Researcher: The target is a bacterial phosphoribosyltransferase domain-containing protein: MGREPELPARFADRWEAGRLLAERVARLDLRAPVVLGLPRGGIPIARAIADRLAVPAEAFVARKIGVPGFPEFGIAAIAEGLDEVVLSPQAGALGFDAGQLAPLAVAERQELERRVAVYRGDRALPDMRGREVVIADDGLATGVTARAALRAVRRRAPSRLVFAAPACAPDSVADLIAGGVADDVVYLLAPDGFEAVGEWYDDFRQLSDADVVRLLSG

The starting nanobody is: EVQVVESGGGLVQPGGSLRLSCAASGFPSSSDGYIYAWYRQAPGNQHERVAIIVNEDYTNYPDSVKGRFTISRDNAKNTGYLQMNSLKSEDTAVYYCARIRLNPRKNRFEFYWGQGTQVTVSS

A model of the two together, with the target as the first chain:
């Protein structure tokens, strides 16, 4: 549970939020960390952190699977490097298992593979074994995409795994910490009235694939 | 006051059928997006979801009941239904209806449970 320092009530855009968040990440005194952004919205955040820490930024693709009939409400996710579908705790309460969600994941797996190819081409992910790793996103709503990405990166044996996002649902921060999914969670705002990530930004327009590629080039 | 009441349980022979009803009352007049689900609990086991119906009539069933159980709803009557056909002894359980509401302010589903109705499949 973090304290709420004197910050703006809303961020102008992802770049402003990322710059402010990067200062908090820097306080962890990480040594040459690997910085990963969850596309698309997390890429400007990761860029800002990577710039502040003088390291490269890279994309790490995770995709949300929404509740049928309520696609905006994530119940599961997939991530590169992880074959299984990651379920939110609410998936279990509703009685869904990975087998029942697998058909919904097919199209998302195809889009995941497309994005990996577009954003990284033939480049490999950095070696993460024994490294400190930061995974960044523009927010944390239900947390299922973050959870999928964190689990996938954990299998690469980092020495420390940090999740960072400017605006977070308080319950989702608590869930990541309590479950030990990340070693640290860094955020700026965790308001009790959290409903959607975009409400905490004045400019929350969608990024294109071209925007992501440009930001990853530096 | 929100209430959910199941009915229709009972004793039936293997191969028989039962229809369970789930009457919901006290919910806001806006009935959009209401989910019904049926769960069962046999002695010594955890709850198992056996059917769910979501907006736009999406339905889902575990393999153990798929093809034998059918969930439906009548939104005008605020009632959900579970048709259970080709019943087997392993279907013996207390069956619970849940009316489920998505609460966007909390990013959570809210469950409103009935009291349960016994289904016994025995020769």
């Amino acid at each position: 549970m973090g304290r709420e320092p004197e910050l703006p009530a809303r961020f102008a855009d992802r770049w402003e939020a990322g710059r402010l968040l990067a200062e908090r990440v820097a306080r962890l005194d990480l040594r040459a960390p690997v910085v990963l952004g969850l596309p698309r919205g997390g890429i400007p955040i990761a860029r800002a952190i990577a710039d502040r820490l003088a390291v490269p930024a890279e994309a790490f693709v995770a995709r949300k699977i929404g509740v049928p009939g309520f696609p905006e409400f994530g119940i599961a996710a997939i991530a590169e490097g992880l074959d299984e579908v990651v379920l939110s705790p609410q998936a279990g309460a509703l009685g869904f298992d990975a087998g029942q969600l697998a058909p919904l994941a097919v199209a998302e797996r195809q889009e995941l593979e497309r994005r990996v190819a577009v954003y990284r081409g033939d480049r490999a992910l950095p070696d993460m074994r024994g490294r400190e790793v930061v995974i960044a996103d523009d927010g944390l709503a239900t947390g299922v995409t973050a959870r999928a990405a964190l689990r996938a990166v954990r299998r690469r044996a980092p020495s420390r795994l940090v999740f960072a996002a400017p605006a977070c649902a308080p319950d989702s921060v608590a869930d990541l910490i309590a479950g030990g999914v990340a070693d640290d969670v860094v955020y700026l705002l965790a308001p009790d009235g959290f409903e959607a990530v975009g409400e905490w930004y004045d400019d929350f327009r969608q990024l294109s694939d071209a925007d992501v590629v440009r930001l990853l080039s530096g | 006051e929100v209430q959910v009441v199941e009915s229709g349980g009972g004793l039936v022979q293997p191969g028989g059928s039962l229809r369970l009803s789930c009457a919901a009352s006290g919910f806001p007049s806006s009935s959009d997006g209401y989910i019904y689900a049926w769960y069962r609990q046999a002695p010594g086991n955890q709850h198992e979801r056996v059917a769910i119906i979501v907006n736009e009539d999406y339905t889902n069933y575990p393999d153990s009941v798929k093809g034998r159980f059918t969930i439906s709803r009548d939104n005008a009557k605020n009632t959900g239904y579970l048709q259970m056909n080709s019943l087997k002894s392993e279907d013996t359980a207390v069956y619970y209806c849940a009316r489920i509401r998505l609460n966007p302010r909390k990013n959570r589903f809210e469950f409103y449970w009935g009291q349960g109705t016994q289904v016994t499949v025995s020769s």

Where do they meet?

Modeller: The binder's CDR loops cover a hydrophobic patch of target Val67, Pro68, Phe70, Phe73, Leu94 and Phe96, while CDR3 arginines reach target Asp171 and Glu195. Numbering is sequential, not an antibody scheme. Structures and outcomes alike are computed, with nothing measured in a lab.

Researcher: What does the first trial, N60K in CDR2, do?

Modeller: It is expected to reduce affinity. Binder Asn60 touches target Phe96 and hydrogen-bonds to target Gln100. Lysine may be too long here, but it cannot be placed reliably.

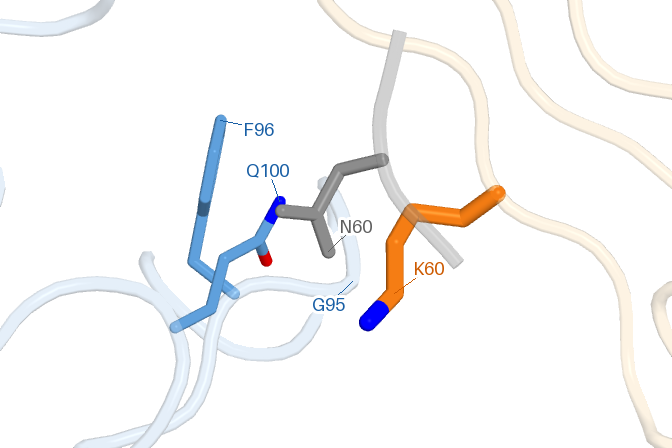
N60K, with the old side chain gray, the new orange, and target Phe96 and Gln100 blue. Dashes in these pictures mark polar contacts in a single prediction; the text counts only contacts that most of the models share.

Researcher: And N55L/N60Y/F109H?

Modeller: Predicted affinity holds level. Histidine loses phenylalanine's contacts with target Val67 and Phe73, perhaps offset by leucine against target Pro68 and tyrosine against Phe96 and Gln100. Only gains are carried forward, so the parent sequence stays.

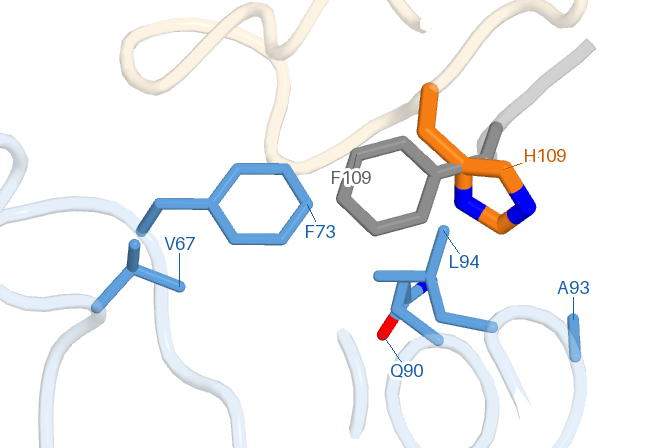
F109H beside target Val67, Phe73, Gln90 and Leu94.

Researcher: What about K106R in CDR3?

Modeller: This replacement is computed to be favorable and enters the parent sequence. Lysine only grazes target Asp171, whereas arginine forms a salt bridge, probably helped by its broad guanidinium group.

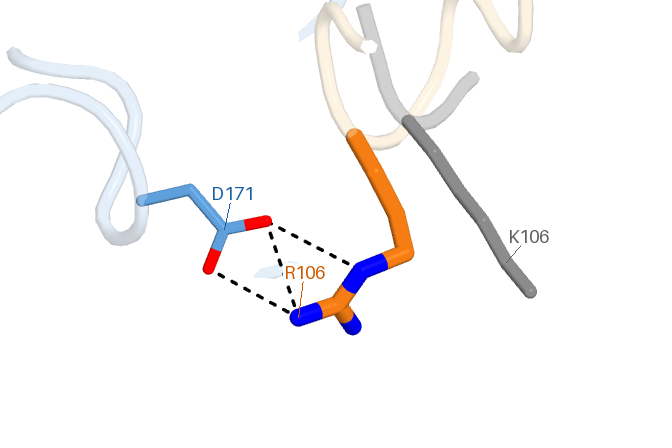
K106R beside target Asp171.

Researcher: V54L/R106L?

Modeller: A predicted loss. Binder Val54 rests on target Phe70, and Arg106 pairs with target Asp171. Leucine cannot make that salt bridge, but the variant's geometry is uncertain and either replacement could be responsible.

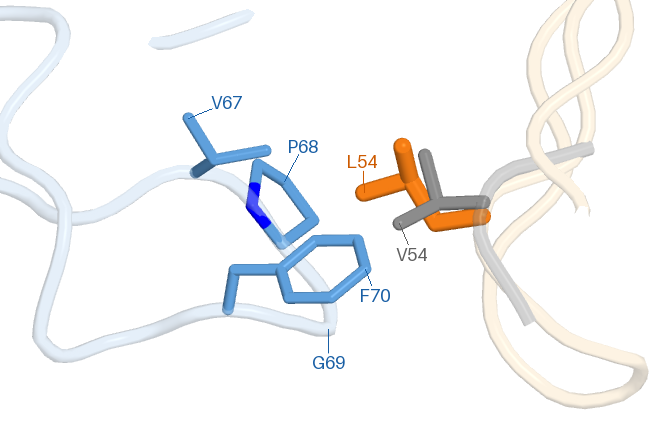
V54L laid onto the earlier pose, near target Val67 and Phe70.

Researcher: How does V54F/N60D fare?

Modeller: It is computed to be neutral. Phenylalanine trades target Phe70 for Val67, Pro68 and Phe96, while aspartate, similar in size to asparagine, keeps the hydrogen bond to target Gln100.

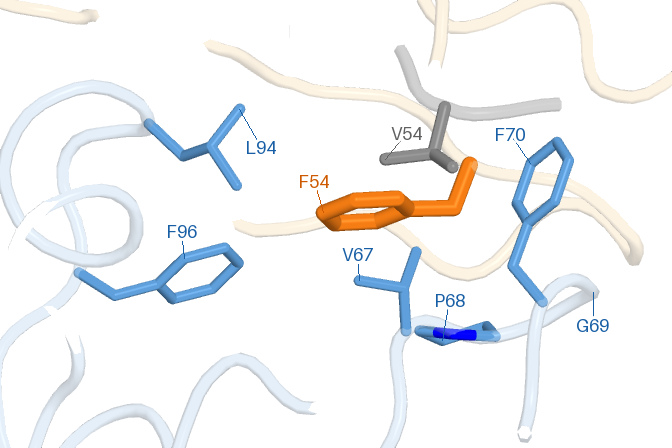
V54F among target Val67, Pro68, Phe70 and Phe96.

Researcher: Y58H/N107G/F109R?

Modeller: The combination is computed to be unfavorable. Histidine keeps tyrosine's partners and glycine's backbone bonds to target Gln90, but arginine loses target Val67 and Phe73, suggesting that charge suits this patch poorly. The binder also shifts, rearranging its framework hydrogen bonds.

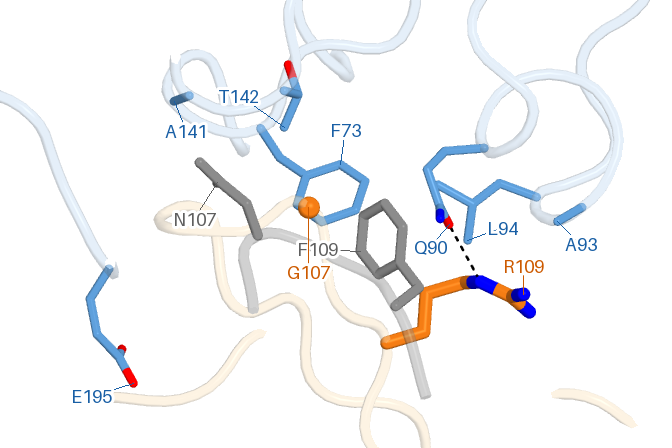
F109R and N107G near target Phe73, Gln90 and Leu94.

Researcher: What follows from V54P/P104Y/F111Y?

Modeller: Reduced affinity is expected. Binder residue 54 moves from target Phe70 to Val67 and Pro68, residue 104 leaves target Glu195 for Glu72 and Phe73, and Tyr111 bonds to target Ala93's backbone. Binder Phe109 loses its backbone bond to target Gln90, which may contribute.

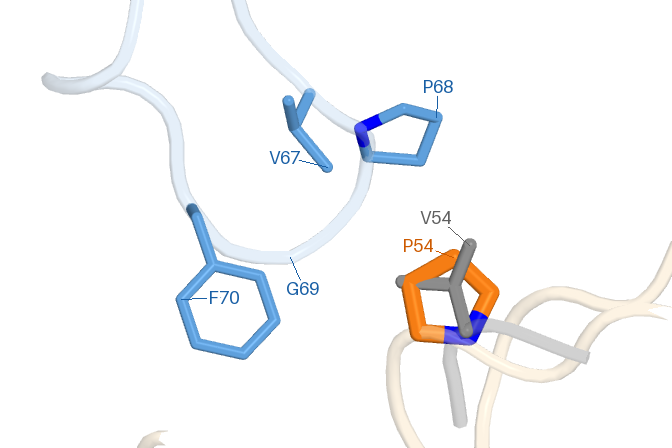
V54P beside target Val67, Pro68 and Phe70.

Researcher: G33M/Y58W/F111Y?

Modeller: Little change is predicted. Methionine meets target Phe70, and tryptophan adds target Gln100, Leu101 and Leu104. However, the binder shifts, Tyr111 scarcely reaches target Ala93, and some framework bonds break, possibly cancelling the extra packing.

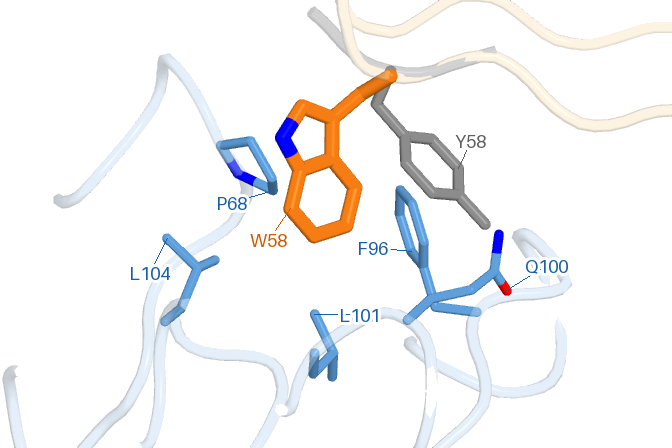
Y58W near target Pro68, Phe96 and Leu101, with the old binder laid onto the new pose.

Researcher: And Y58P/L102G/N107S?

Modeller: A large predicted loss. It removes the tyrosine against target Pro68 and Phe96, the leucine against target Phe73, and a loosely engaged asparagine. Lost hydrophobic coverage is plausible, though no dependable structure shows it.

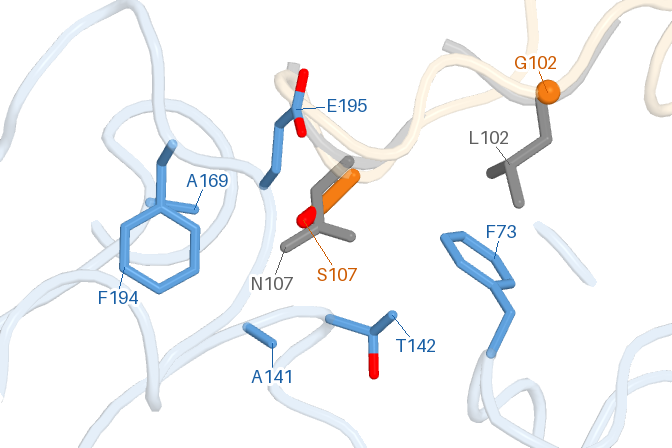
N107S and L102G laid onto the earlier pose, near target Phe73 and Thr142.

Researcher: R105N/R108A?

Modeller: This pair is expected to reduce affinity. Binder Arg105 lies against target Glu195, and Arg108 forms salt bridges with target Asp171 and Asp175. The new arrangement is unclear, but removing positive charge beside these acids probably hurts.

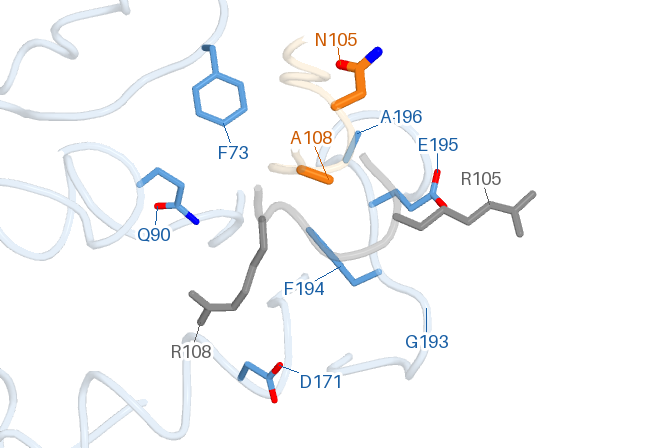
R108A and R105N near target Asp171 and Glu195.

Researcher: What about E56S/N60S in CDR2?

Modeller: It is expected to enhance affinity, and both serines join the parent sequence. Binder Glu56 has no stable partner, whereas Ser56 hydrogen-bonds to target Gly69's backbone. Ser60 retains the bond to target Gln100. Short hydroxyl side chains seem to fit, though neither is tested alone.

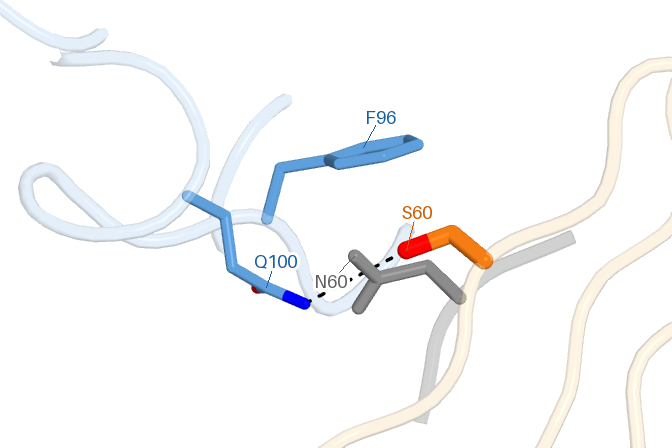
N60S beside target Phe96 and Gln100.

Researcher: S60N/P104L/F109V?

Modeller: Predicted affinity is about unchanged. Asparagine only brushes target Gln100, and leucine exchanges target Glu195 for Glu72 and Phe73. Valine still covers target Phe73 and Leu94, suggesting binder position 109 need not be aromatic.

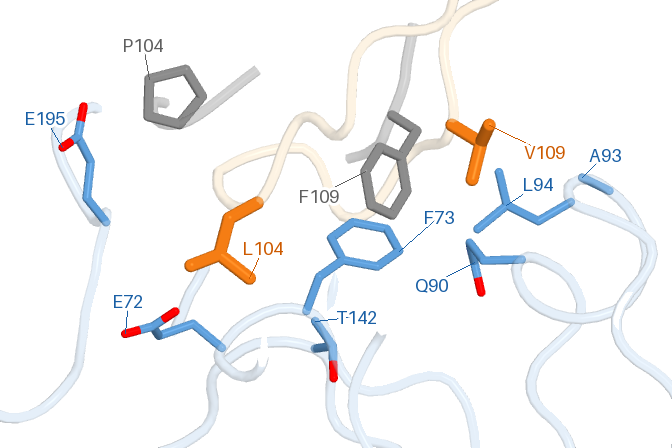
F109V and P104L near target Glu72, Phe73 and Leu94.

Researcher: Y61Q/R106L/F109Y?

Modeller: These are computed to be unfavorable. Glutamine drops a marginal contact with target Gln100. Leucine touches target Glu195 but forfeits the Asp171 salt bridge, and tyrosine retains only target Gln90, leaving the hydrophobic patch. Either of those last changes could matter.

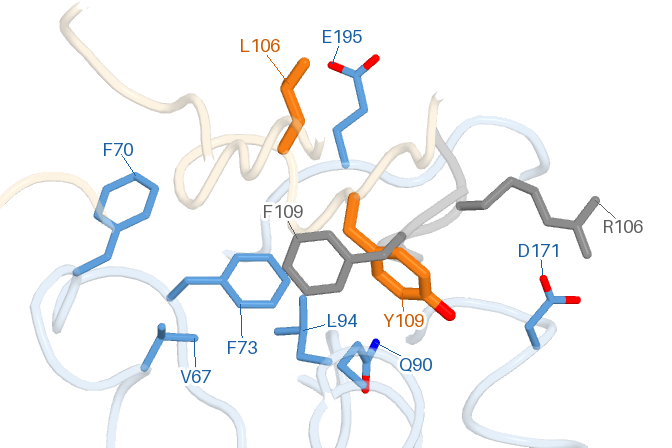
F109Y and R106L near target Phe73, Gln90, Asp171 and Glu195.

Researcher: What does S31R do in CDR1?

Modeller: It brings a predicted loss. Neither side chain steadily contacts the target, so direct contacts don't explain it. Elsewhere, binder Arg106 loses its salt bridge to target Asp171, possibly an indirect effect.

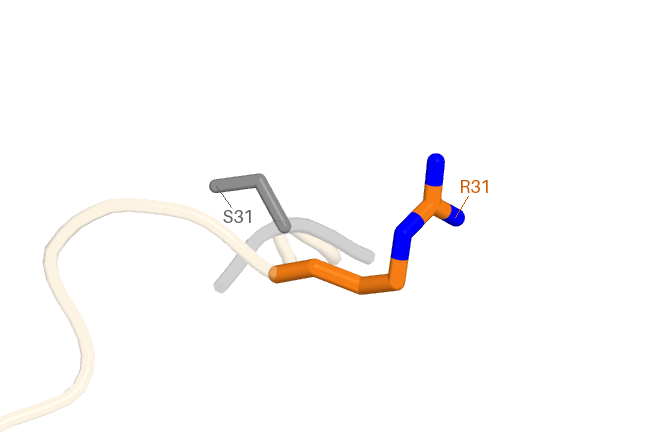
S31R, with the old binder laid onto the new pose and no target residue close enough to draw.

Researcher: N55F/R105E/N107V?

Modeller: This is expected to reduce affinity sharply. Replacing the arginine beside target Gly193 puts glutamate near target Glu195, where repulsion is likely. Phenylalanine settles against target Phe70, and valine meets target Phe73 and Thr142 but lacks asparagine's backbone bond to target Gln90.

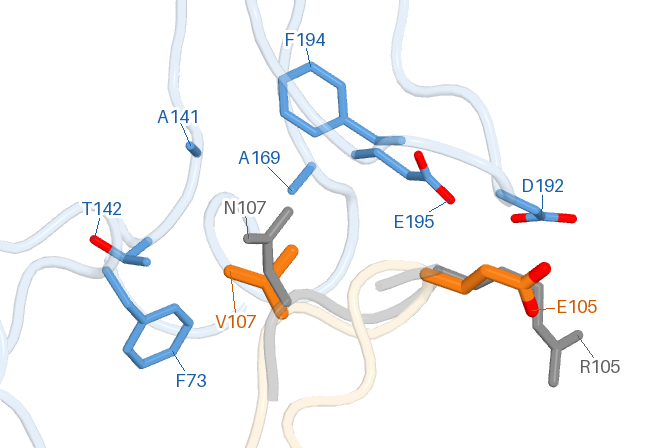
N107V and R105E near target Phe73, Thr142 and Glu195.

Researcher: And P104V?

Modeller: The replacement is computed to be unfavorable. Proline leans on target Glu195, while valine finds no lasting partner, and binder Arg108 loses its bridge to target Asp175. Proline's ring may help shape CDR3.

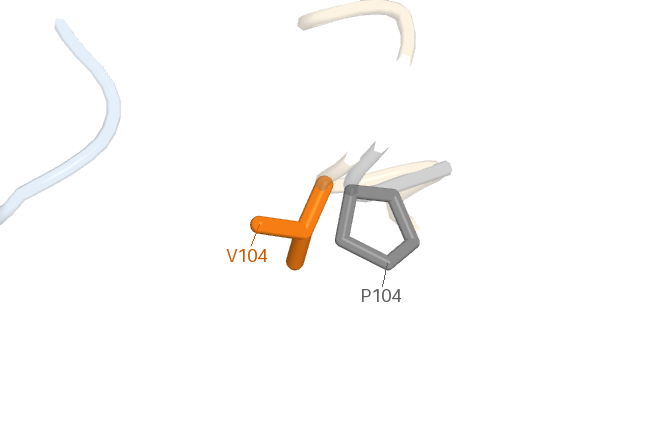
P104V, with the old binder laid onto the new pose and no target residue within drawing range.

Researcher: D32Y/R108K/F109P?

Modeller: A predicted gain, so all three enter the parent sequence. Binder Tyr32 reaches target Phe70, where aspartate has no steady contact. Proline keeps target Phe73 and Leu94, while binder Leu102 gains target Val67 and Leu94. Lysine gives up arginine's bonds to target Asp171 and Asp175. Better shared packing may outweigh that, but no single replacement can be credited.

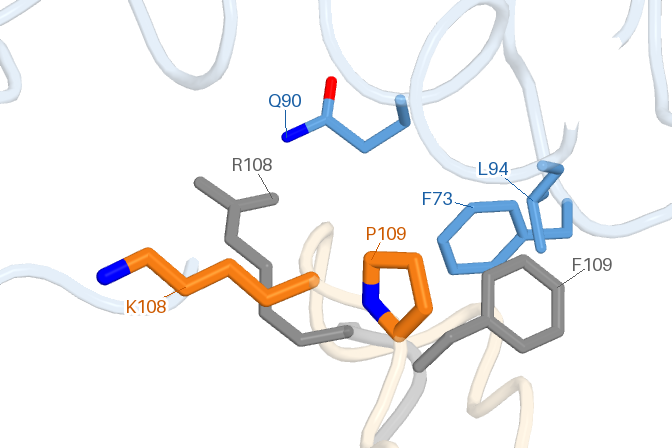
F109P and R108K near target Phe73, Gln90 and Leu94, with the old binder laid onto the new pose.

Researcher: Which design is best overall?

Modeller: The one carrying D32Y/E56S/N60S/K106R/R108K/F109P, a large predicted gain over the start, with moderate confidence in its interface: EVQVVESGGGLVQPGGSLRLSCAASGFPSSSYGYIYAWYRQAPGNQHERVAIIVNSDYTSYPDSVKGRFTISRDNAKNTGYLQMNSLKSEDTAVYYCARIRLNPRRNKPEFYWGQGTQVTVSS

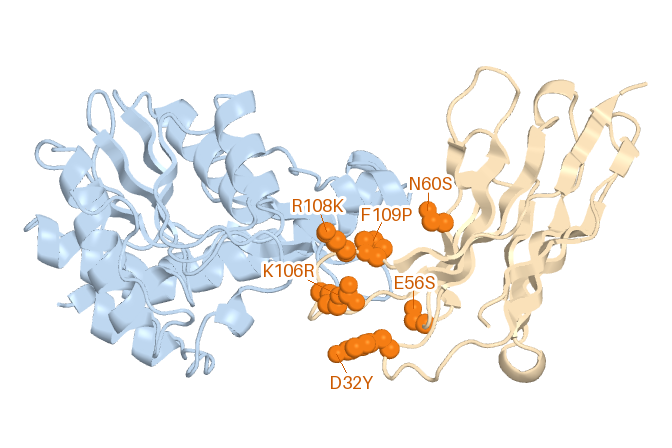
The final complex, with the target pale blue, the binder pale orange and changed side chains as orange spheres.

Researcher: What does this target want from a binder?

Modeller: The predictions favor nonpolar coverage of target Phe70, Phe73, Leu94 and Phe96, supplied by binder Tyr32, Ile52, Ile100, Leu102, Pro104 and Pro109, with an aromatic residue at binder position 58 against target Pro68.

Around that patch, they favor small polar residues at binder positions 56 and 60, bonding to target Gly69 and Gln100. Framework Tyr39 and Arg49 hold the target backbone from Ala93 to Gly95, and binder Arg106 pairs with a target acid, Glu195 in the final model.

They disfavor Lys60, Arg31 and Val104 in the binder individually. Combined replacements also argue, less directly, against an acid at 105, stripping CDR3's positive charges, arginine or tyrosine at 109, and removing the packing side chains at 58 and 102.